Biochemist: The target is a DUF7793 domain-containing protein from Actinomycetes, possibly a single domain of it: MATADKGYRVSWDERAGVARTDWQPGAHCDLALAKAIDEEIHALGRGRVLSLVDLRDGVQIDRDAREYFIDQNPHYRAVALVADNAPARMLANFFLGLKRGENPVRMFGSEADAIAWLQAQP

The starting design is an 84-residue minibinder: MDEERVERFREIVREEYPDAEAELMVELYVRLEEESELSGEELLAAFESGEPLADVPDDPEFRRAKAMLRRILEINARLEREFQ

Predicted structure:
Amino acid sequence: MATADKGYRVSWDERAGVARTDWQPGAHCDLALAKAIDEEIHALGRGRVLSLVDLRDGVQIDRDAREYFIDQNPHYRAVALVADNAPARMLANFFLGLKRGENPVRMFGSEADAIAWLQAQP
Amino acid sequence: MDEERVERFREIVREEYPDAEAELMVELYVRLEEESELSGEELLAAFESGEPLADVPDDPEFRRAKAMLRRILEINARLEREFQ
């Protein structure tokens, strides 16, 4: 109930074995919200998680919030992002592949591809 | 990024791509500066190596999106030299 008022929802997908972050259309994630989401992920009690984040429908994440999720967050084994725009997805994946982060992060055009990739991570 | 440099980029891509795609390419071009400290030549070399995109799955739009990114990086490297 209360989580719907924040514009996002964190949940555990038992079948896929991933943590999910889903958004209201057009949601905007600043750094403060990113920290709140991280706390909810940690509270799932599952250690380091495979994380699925659906960014379709105009979701925006500020640069510092993206860096918070990706670069130094110890709660993730891997992060898969889902987005519609193929050229933007290609640019994002190019820069993600340039970085030597501790956790793999990739962007996909469908939830199915994202989950398959997450389930293949060590 | 210098507004003159962005307008030069826009002029180039509008000759090569439909208007909607060209404007998207301009938006992506502006973001390059925020995403990396590598030079334009270093970015292009990294792209040509194939390594950064090696594990990206093919989808129906993959080849076109990759071609657009390559062109953005090529023009970026050119304009970096011109605006030095």
């Amino acid at each position: 109930m209360a989580t719907a008022d924040k514009g996002y929802r964190v949940s555990w997908d038992e079948r896929a074995g991933v943590a999910r972050t889903d958004w209201q259309p057009g949601a905007h994630c600043d750094l403060a919200l990113a920290k709140a989401i991280d706390e909810e992920i940690h509270a799932l009690g599952r250690g380091r998680v495979l994380s699925l984040v659906d960014l379709r429908d105009g979701v925006q994440i500020d640069r510092d919030a993206r860096e918070y999720f990706i670069d130094q967050n110890p709660h993730y084994r891997a992060v898969a992002l889902v987005a519609d725009n193929a050229p933007a997805r290609m640019l994002a994946n190019f820069f993600l592949g340039l970085k030597r982060g501790e956790n793999p992060v990739r962007m996909f055009g469908s939830e199915a591809d994202a989950i398959a990739w997450l389930q293949a991570q060590p | 990024m210098d507004e003159e440099r962005v307008e030069r980029f826009r002029e180039i891509v509008r000759e090569e791509y439909p208007d909607a795609e060209a404007e998207l390419m301009v938006e992506l071009y502006v973001r390059l500066e925020e995403e990396s400290e590598l030079s334009g030549e270093e970015l292009l070399a990294a792209f040509e190596s194939g390594e950064p995109l090696a594990d990206v799955p093919d989808d129906p739009e993959f080849r076109r999106a990759k071609a657009m990114l390559r062109r953005i990086l090529e023009i970026n490297a050119r304009l970096e030299r011109e605006f030095q």

What is the site like?

Structural biologist: It centres on a largely hydrophobic helical stretch of the target, including Pro87, Met90, Leu91, Phe94, Phe95 and Leu98, with Arg63, Arg89 and a strand carrying Arg106 and Phe108 nearby. Initially, the binder's Leu69, in helix 4, rests against Leu91 and Phe94. All structures and binding effects here are computed, not measured. Each trial is compared with the reference, the best design so far.

Biochemist: What does L32F/E34I/F47D do to the binder?

Structural biologist: It is predicted to be harmful. These positions in helices 2 and 3 have no stable target contacts beforehand, and the variant cannot be placed reliably. Replacing Phe47 with a charged residue may weaken the binder's own packing.

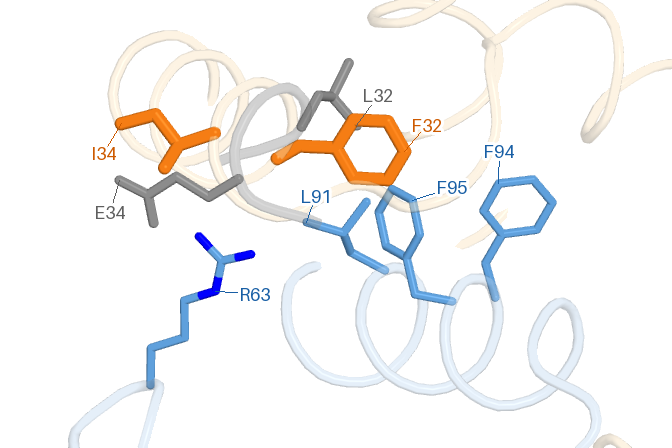
L32F and E34I overlaid on the earlier pose near target Arg63, Leu91, Phe94 and Phe95, with old side chains gray, new ones orange and target residues blue. The close-ups each come from a single predicted structure, whose polar contacts are dashed; some don't hold up in repeat predictions, and the text doesn't count them.

Biochemist: And E35S/P52T/F62L?

Structural biologist: The prediction is again harmful. Helix 2's Glu35, loop residue Pro52 and helix 4's Phe62 lack steady contacts, and their replacements yield no dependable pose. Losing proline might loosen the loop.

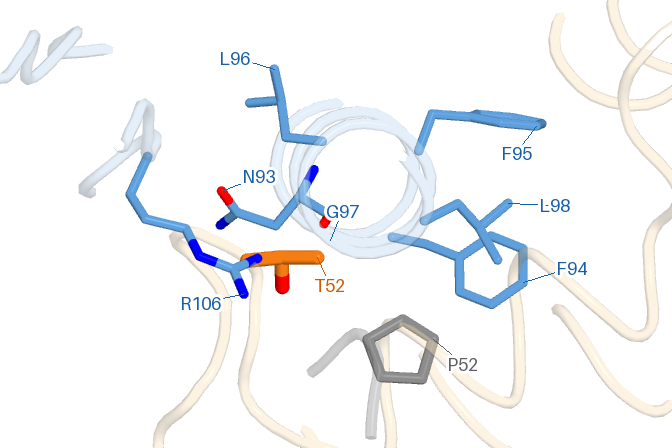
P52T overlaid on the earlier pose near target Phe94, Gly97, Leu98 and Arg106.

Biochemist: What about adding aromatics with P52Y/E61Y/L73F?

Structural biologist: That is predicted to be harmful. None of the original residues, in the loop or helix 4, holds the target consistently. The rings offer more hydrophobic surface, but no convincing docking emerges.

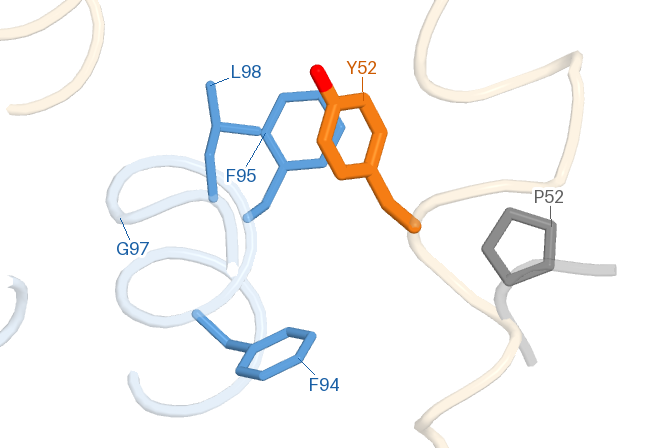
P52Y with target Phe94, Phe95, Gly97 and Leu98.

Biochemist: How does L24N/K66Y fare?

Structural biologist: It is predicted to be very harmful. Leu24 in helix 2 and Lys66 in helix 4 have no regular contacts to lose, and the variant's placement is uncertain. Asparagine favors helices less than leucine does, which could contribute.

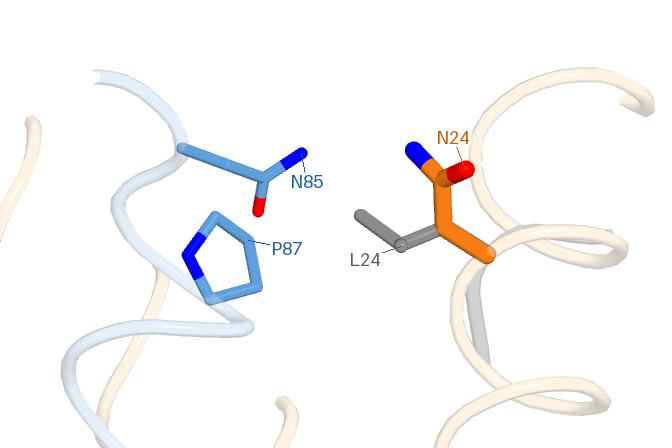
L24N overlaid on the earlier pose near target Asn85 and Pro87.

Biochemist: What happens with E35L/A46Y/V56F?

Structural biologist: The combination is predicted to be harmful. It adds hydrophobic character to helix 2, helix 3 and a loop, at positions without lasting contacts. No reliable pose results, so I cannot separate the mutations' effects.

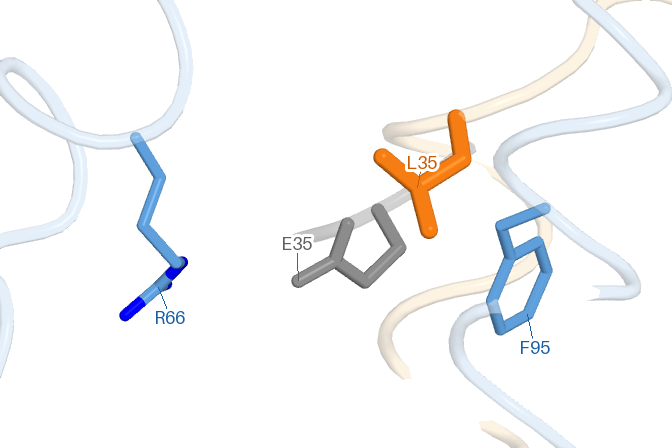
E35L with target Arg66 and Phe95.

Biochemist: And E34D/L38V/K66F?

Structural biologist: Harmful, according to the prediction. Glu34 and loop residue Leu38 get shorter, while Lys66 trades its charge for a ring. With no steady contacts before and no trustworthy pose after, the cause is unclear.

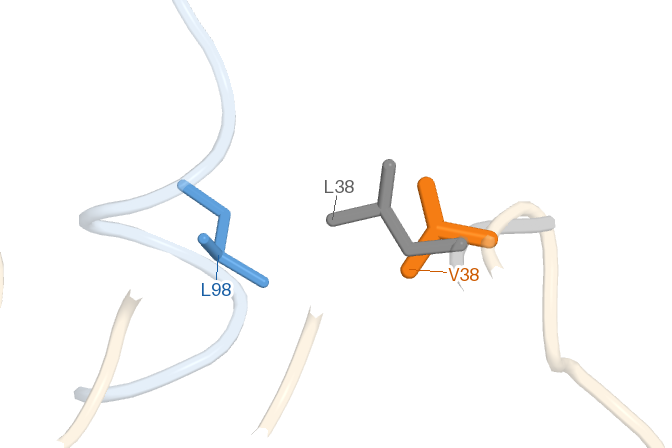
L38V overlaid on the earlier pose near target Leu98.

Biochemist: What does E35L/L69R give?

Structural biologist: A strongly harmful effect is predicted. Glu35 has no stable partner, but Leu69 lies against the target's Leu91 and Phe94, and the variant has no reliable pose. Arginine's charge probably suits that nonpolar patch poorly, though it is not tested alone.

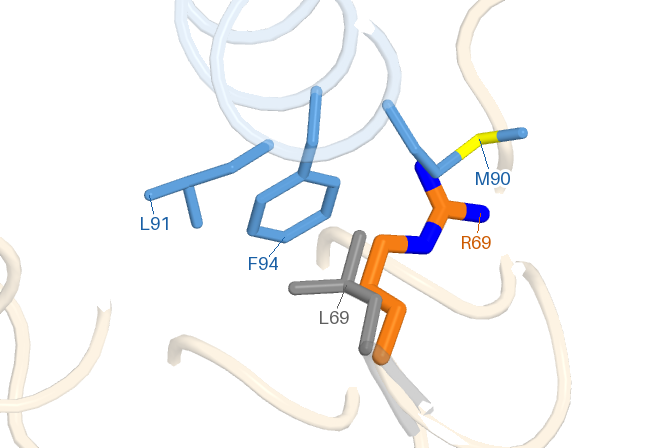
L69R overlaid on the earlier pose near target Met90, Leu91 and Phe94.

Biochemist: What about S36D/P57E in the loops?

Structural biologist: These are predicted to be harmful together. Neither original residue engages the target steadily. The pair adds negative charge to an already acidic binder and removes a proline's rigidity, leaving the docking unresolved.

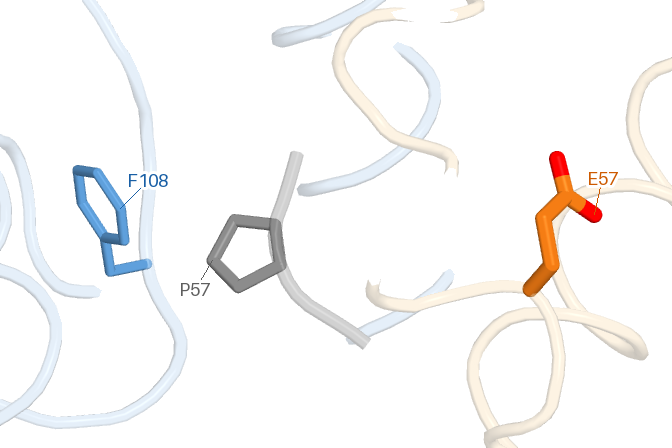
P57E overlaid on the earlier pose near target Phe108.

Biochemist: And S36G/K66P?

Structural biologist: This pair is predicted to be severely harmful. Neither position has a stable contact, and no credible pose follows. Proline lacks the amide hydrogen needed for helical hydrogen bonding, so it may disrupt helix 4 close to Leu69, while glycine adds loop flexibility.

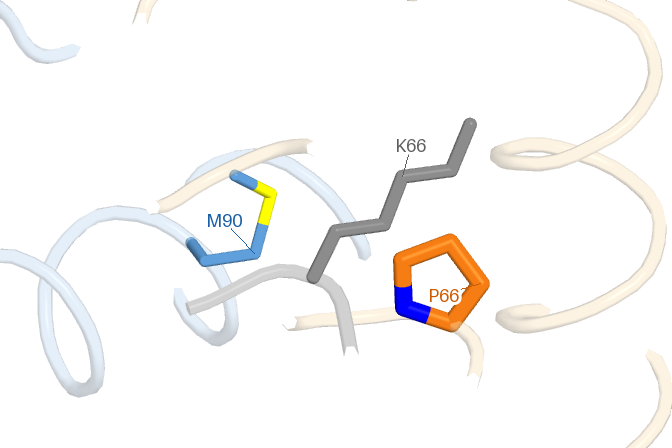
K66P overlaid on the earlier pose near target Met90.

Biochemist: How about E34D/D55N?

Structural biologist: Though chemically modest, it is predicted to be harmful. One acid is shortened and another, in a loop, is neutralized. Neither has a consistent partner beforehand and the variant docks uncertainly, so contacts offer no explanation.

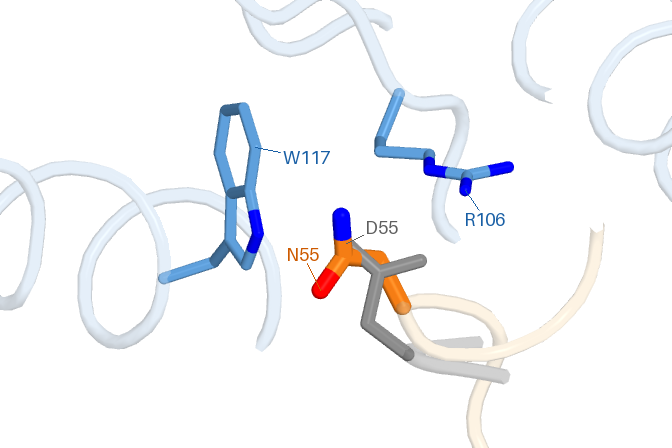
D55N overlaid on the earlier pose near target Arg106 and Trp117.

Biochemist: What comes of E35Y/A46D/F62Y?

Structural biologist: The predicted effect is very harmful. Three positions without steady contacts receive two tyrosines and an acid, and no dependable complex forms in the model. I cannot single out a cause.

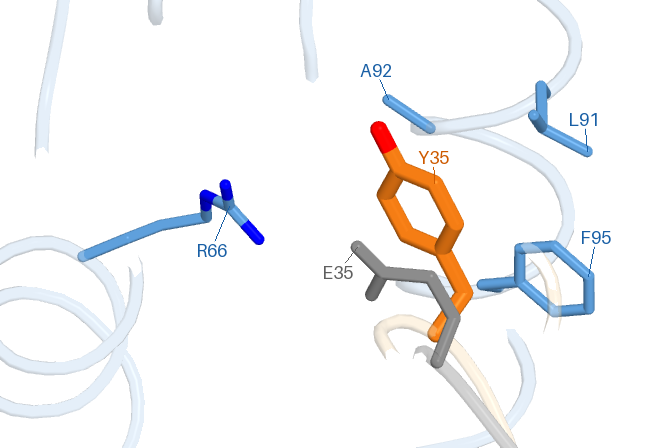
E35Y with target Arg66, Leu91, Ala92 and Phe95.

Biochemist: And E35L/F62N?

Structural biologist: It is predicted to be strongly helpful and becomes the reference. Neither position had a stable contact. Now the pose shifts: Leu35 nestles against the target's Leu91 and Phe95, while Asn62 hydrogen-bonds to Arg89 and touches Met90. The binder's Val56 also reaches Met90, and its Glu61 forms a salt bridge with Arg89.

Leucine plausibly suits that hydrophobic patch better than glutamate, and asparagine supplies a polar partner for arginine. But E35L also appears in two losing trials, and F62N is never tested alone, so the credit belongs to the pair.

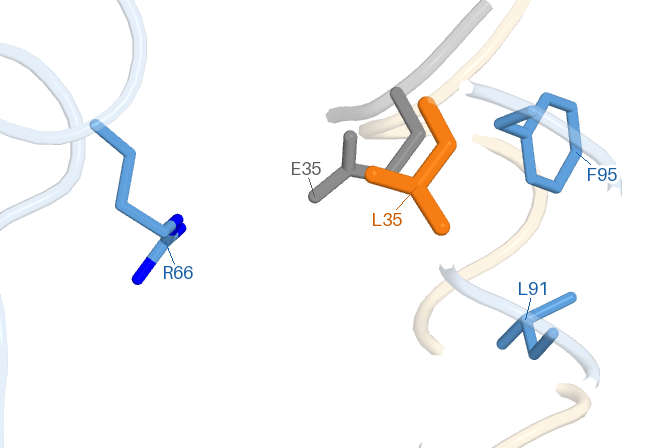
E35L with target Arg66, Leu91 and Phe95.

Biochemist: On that reference, what does E34R/L53Y do?

Structural biologist: It is predicted to be very harmful. Glu34 now forms a salt bridge with the target's Arg63, and Arg34 loses that contact, probably because like charges repel. Loop residue Leu53 fits against Met90, Asn93 and Phe94, whereas the bulkier tyrosine keeps only Phe94. Either loss could matter.

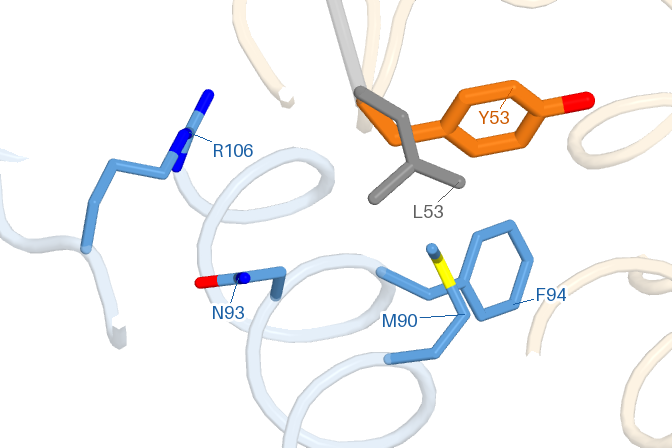
L53Y with target Met90, Asn93, Phe94 and Arg106.

Biochemist: What about F47L/E51K/V56I?

Structural biologist: This set is predicted to be helpful and is carried forward as the reference. Leu47 retains phenylalanine's contact with the target's Phe94. In the loop, Lys51 gives up glutamate's salt bridge to Arg100, while Ile56 keeps Asn93 and exchanges Met90 for Arg106. The larger isoleucine may fit better beside the target's strand, but the contacts do not establish which mutation helps.

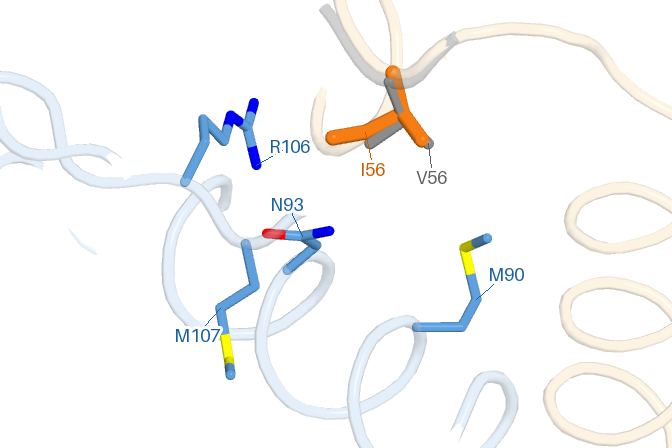
V56I with target Met90, Asn93, Arg106 and Met107.

Biochemist: And L53Y/N62E?

Structural biologist: The pair is predicted to be harmful. Tyr53 keeps leucine's contacts with the target's Met90, Asn93 and Phe94, adding a hydrogen bond to Met90's backbone. Asn62 touches only Met90 in this reference; Glu62 keeps that and adds a salt bridge to Arg89. The binder's Ala65 also gains Pro87. These gains do not explain the decline, though removing water from polar groups can cost more than their new bonds repay.

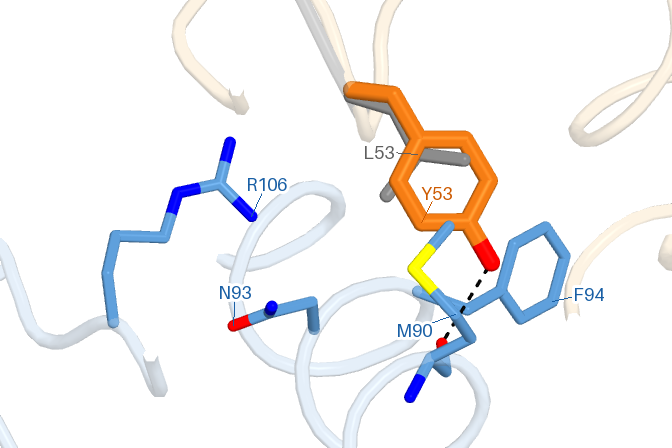
L53Y with target Met90, Asn93, Phe94 and Arg106.

Biochemist: How does P57R/L69D fare?

Structural biologist: It is predicted to be severely harmful. Pro57 rests on the target's Phe108, and Leu69 on Met90, Leu91 and Phe94. With both charged, no reliable pose remains. Both trials that put a charge at 69 do very badly, suggesting it needs a hydrophobic residue, although each includes another mutation.

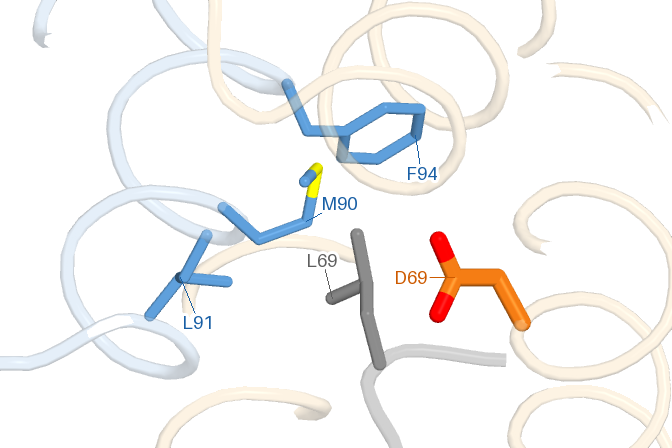
L69D overlaid on the earlier pose near target Met90, Leu91 and Phe94.

Biochemist: Which design is best overall?

Structural biologist: The one carrying E35L/F47L/E51K/V56I/F62N, predicted to be far better than the start, with a confidently modelled interface: MDEERVERFREIVREEYPDAEAELMVELYVRLEELSELSGEELLAALESGKPLADIPDDPENRRAKAMLRRILEINARLEREFQ

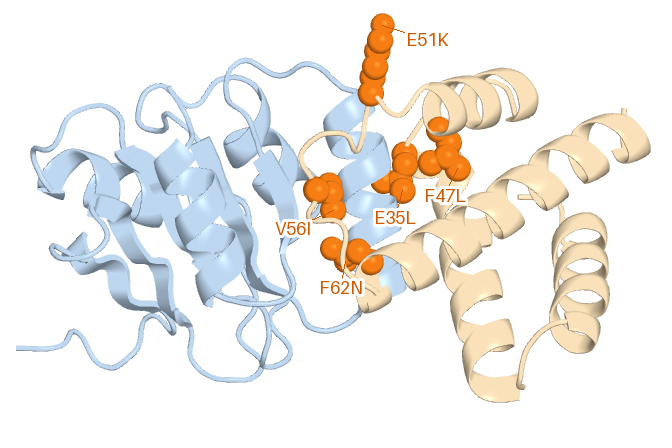
The final complex, with the target pale blue, the binder pale orange and side chains differing from the start as orange spheres.

Biochemist: So what does this target want from a binder?

Structural biologist: The predictions favor nonpolar side chains covering its hydrophobic stretch. Binder leucines 35, 47, 53 and 69 together cover the target's Met90, Leu91, Phe94 and Phe95. Leu24 and Leu28 meet Pro87, Leu32 and Leu43 meet Phe95, and Leu73 meets Phe94. In the loop, Pro52 lies against Phe94, Gly97 and Leu98, Ile56 against Asn93 and Arg106, and Pro57 against Phe108.

Around that core, they favor acids facing the target's arginines: Glu34 with Arg63, Asp55 with Arg106 and Glu61 with Arg89, alongside a small, neutral Asn62 on Met90. With the caveat that every trial combines mutations, they argue against charge at 57 or 69, arginine at 34, tyrosine at 53 and proline within helix 4. An added salt bridge or hydrogen bond does not by itself guarantee better predicted binding.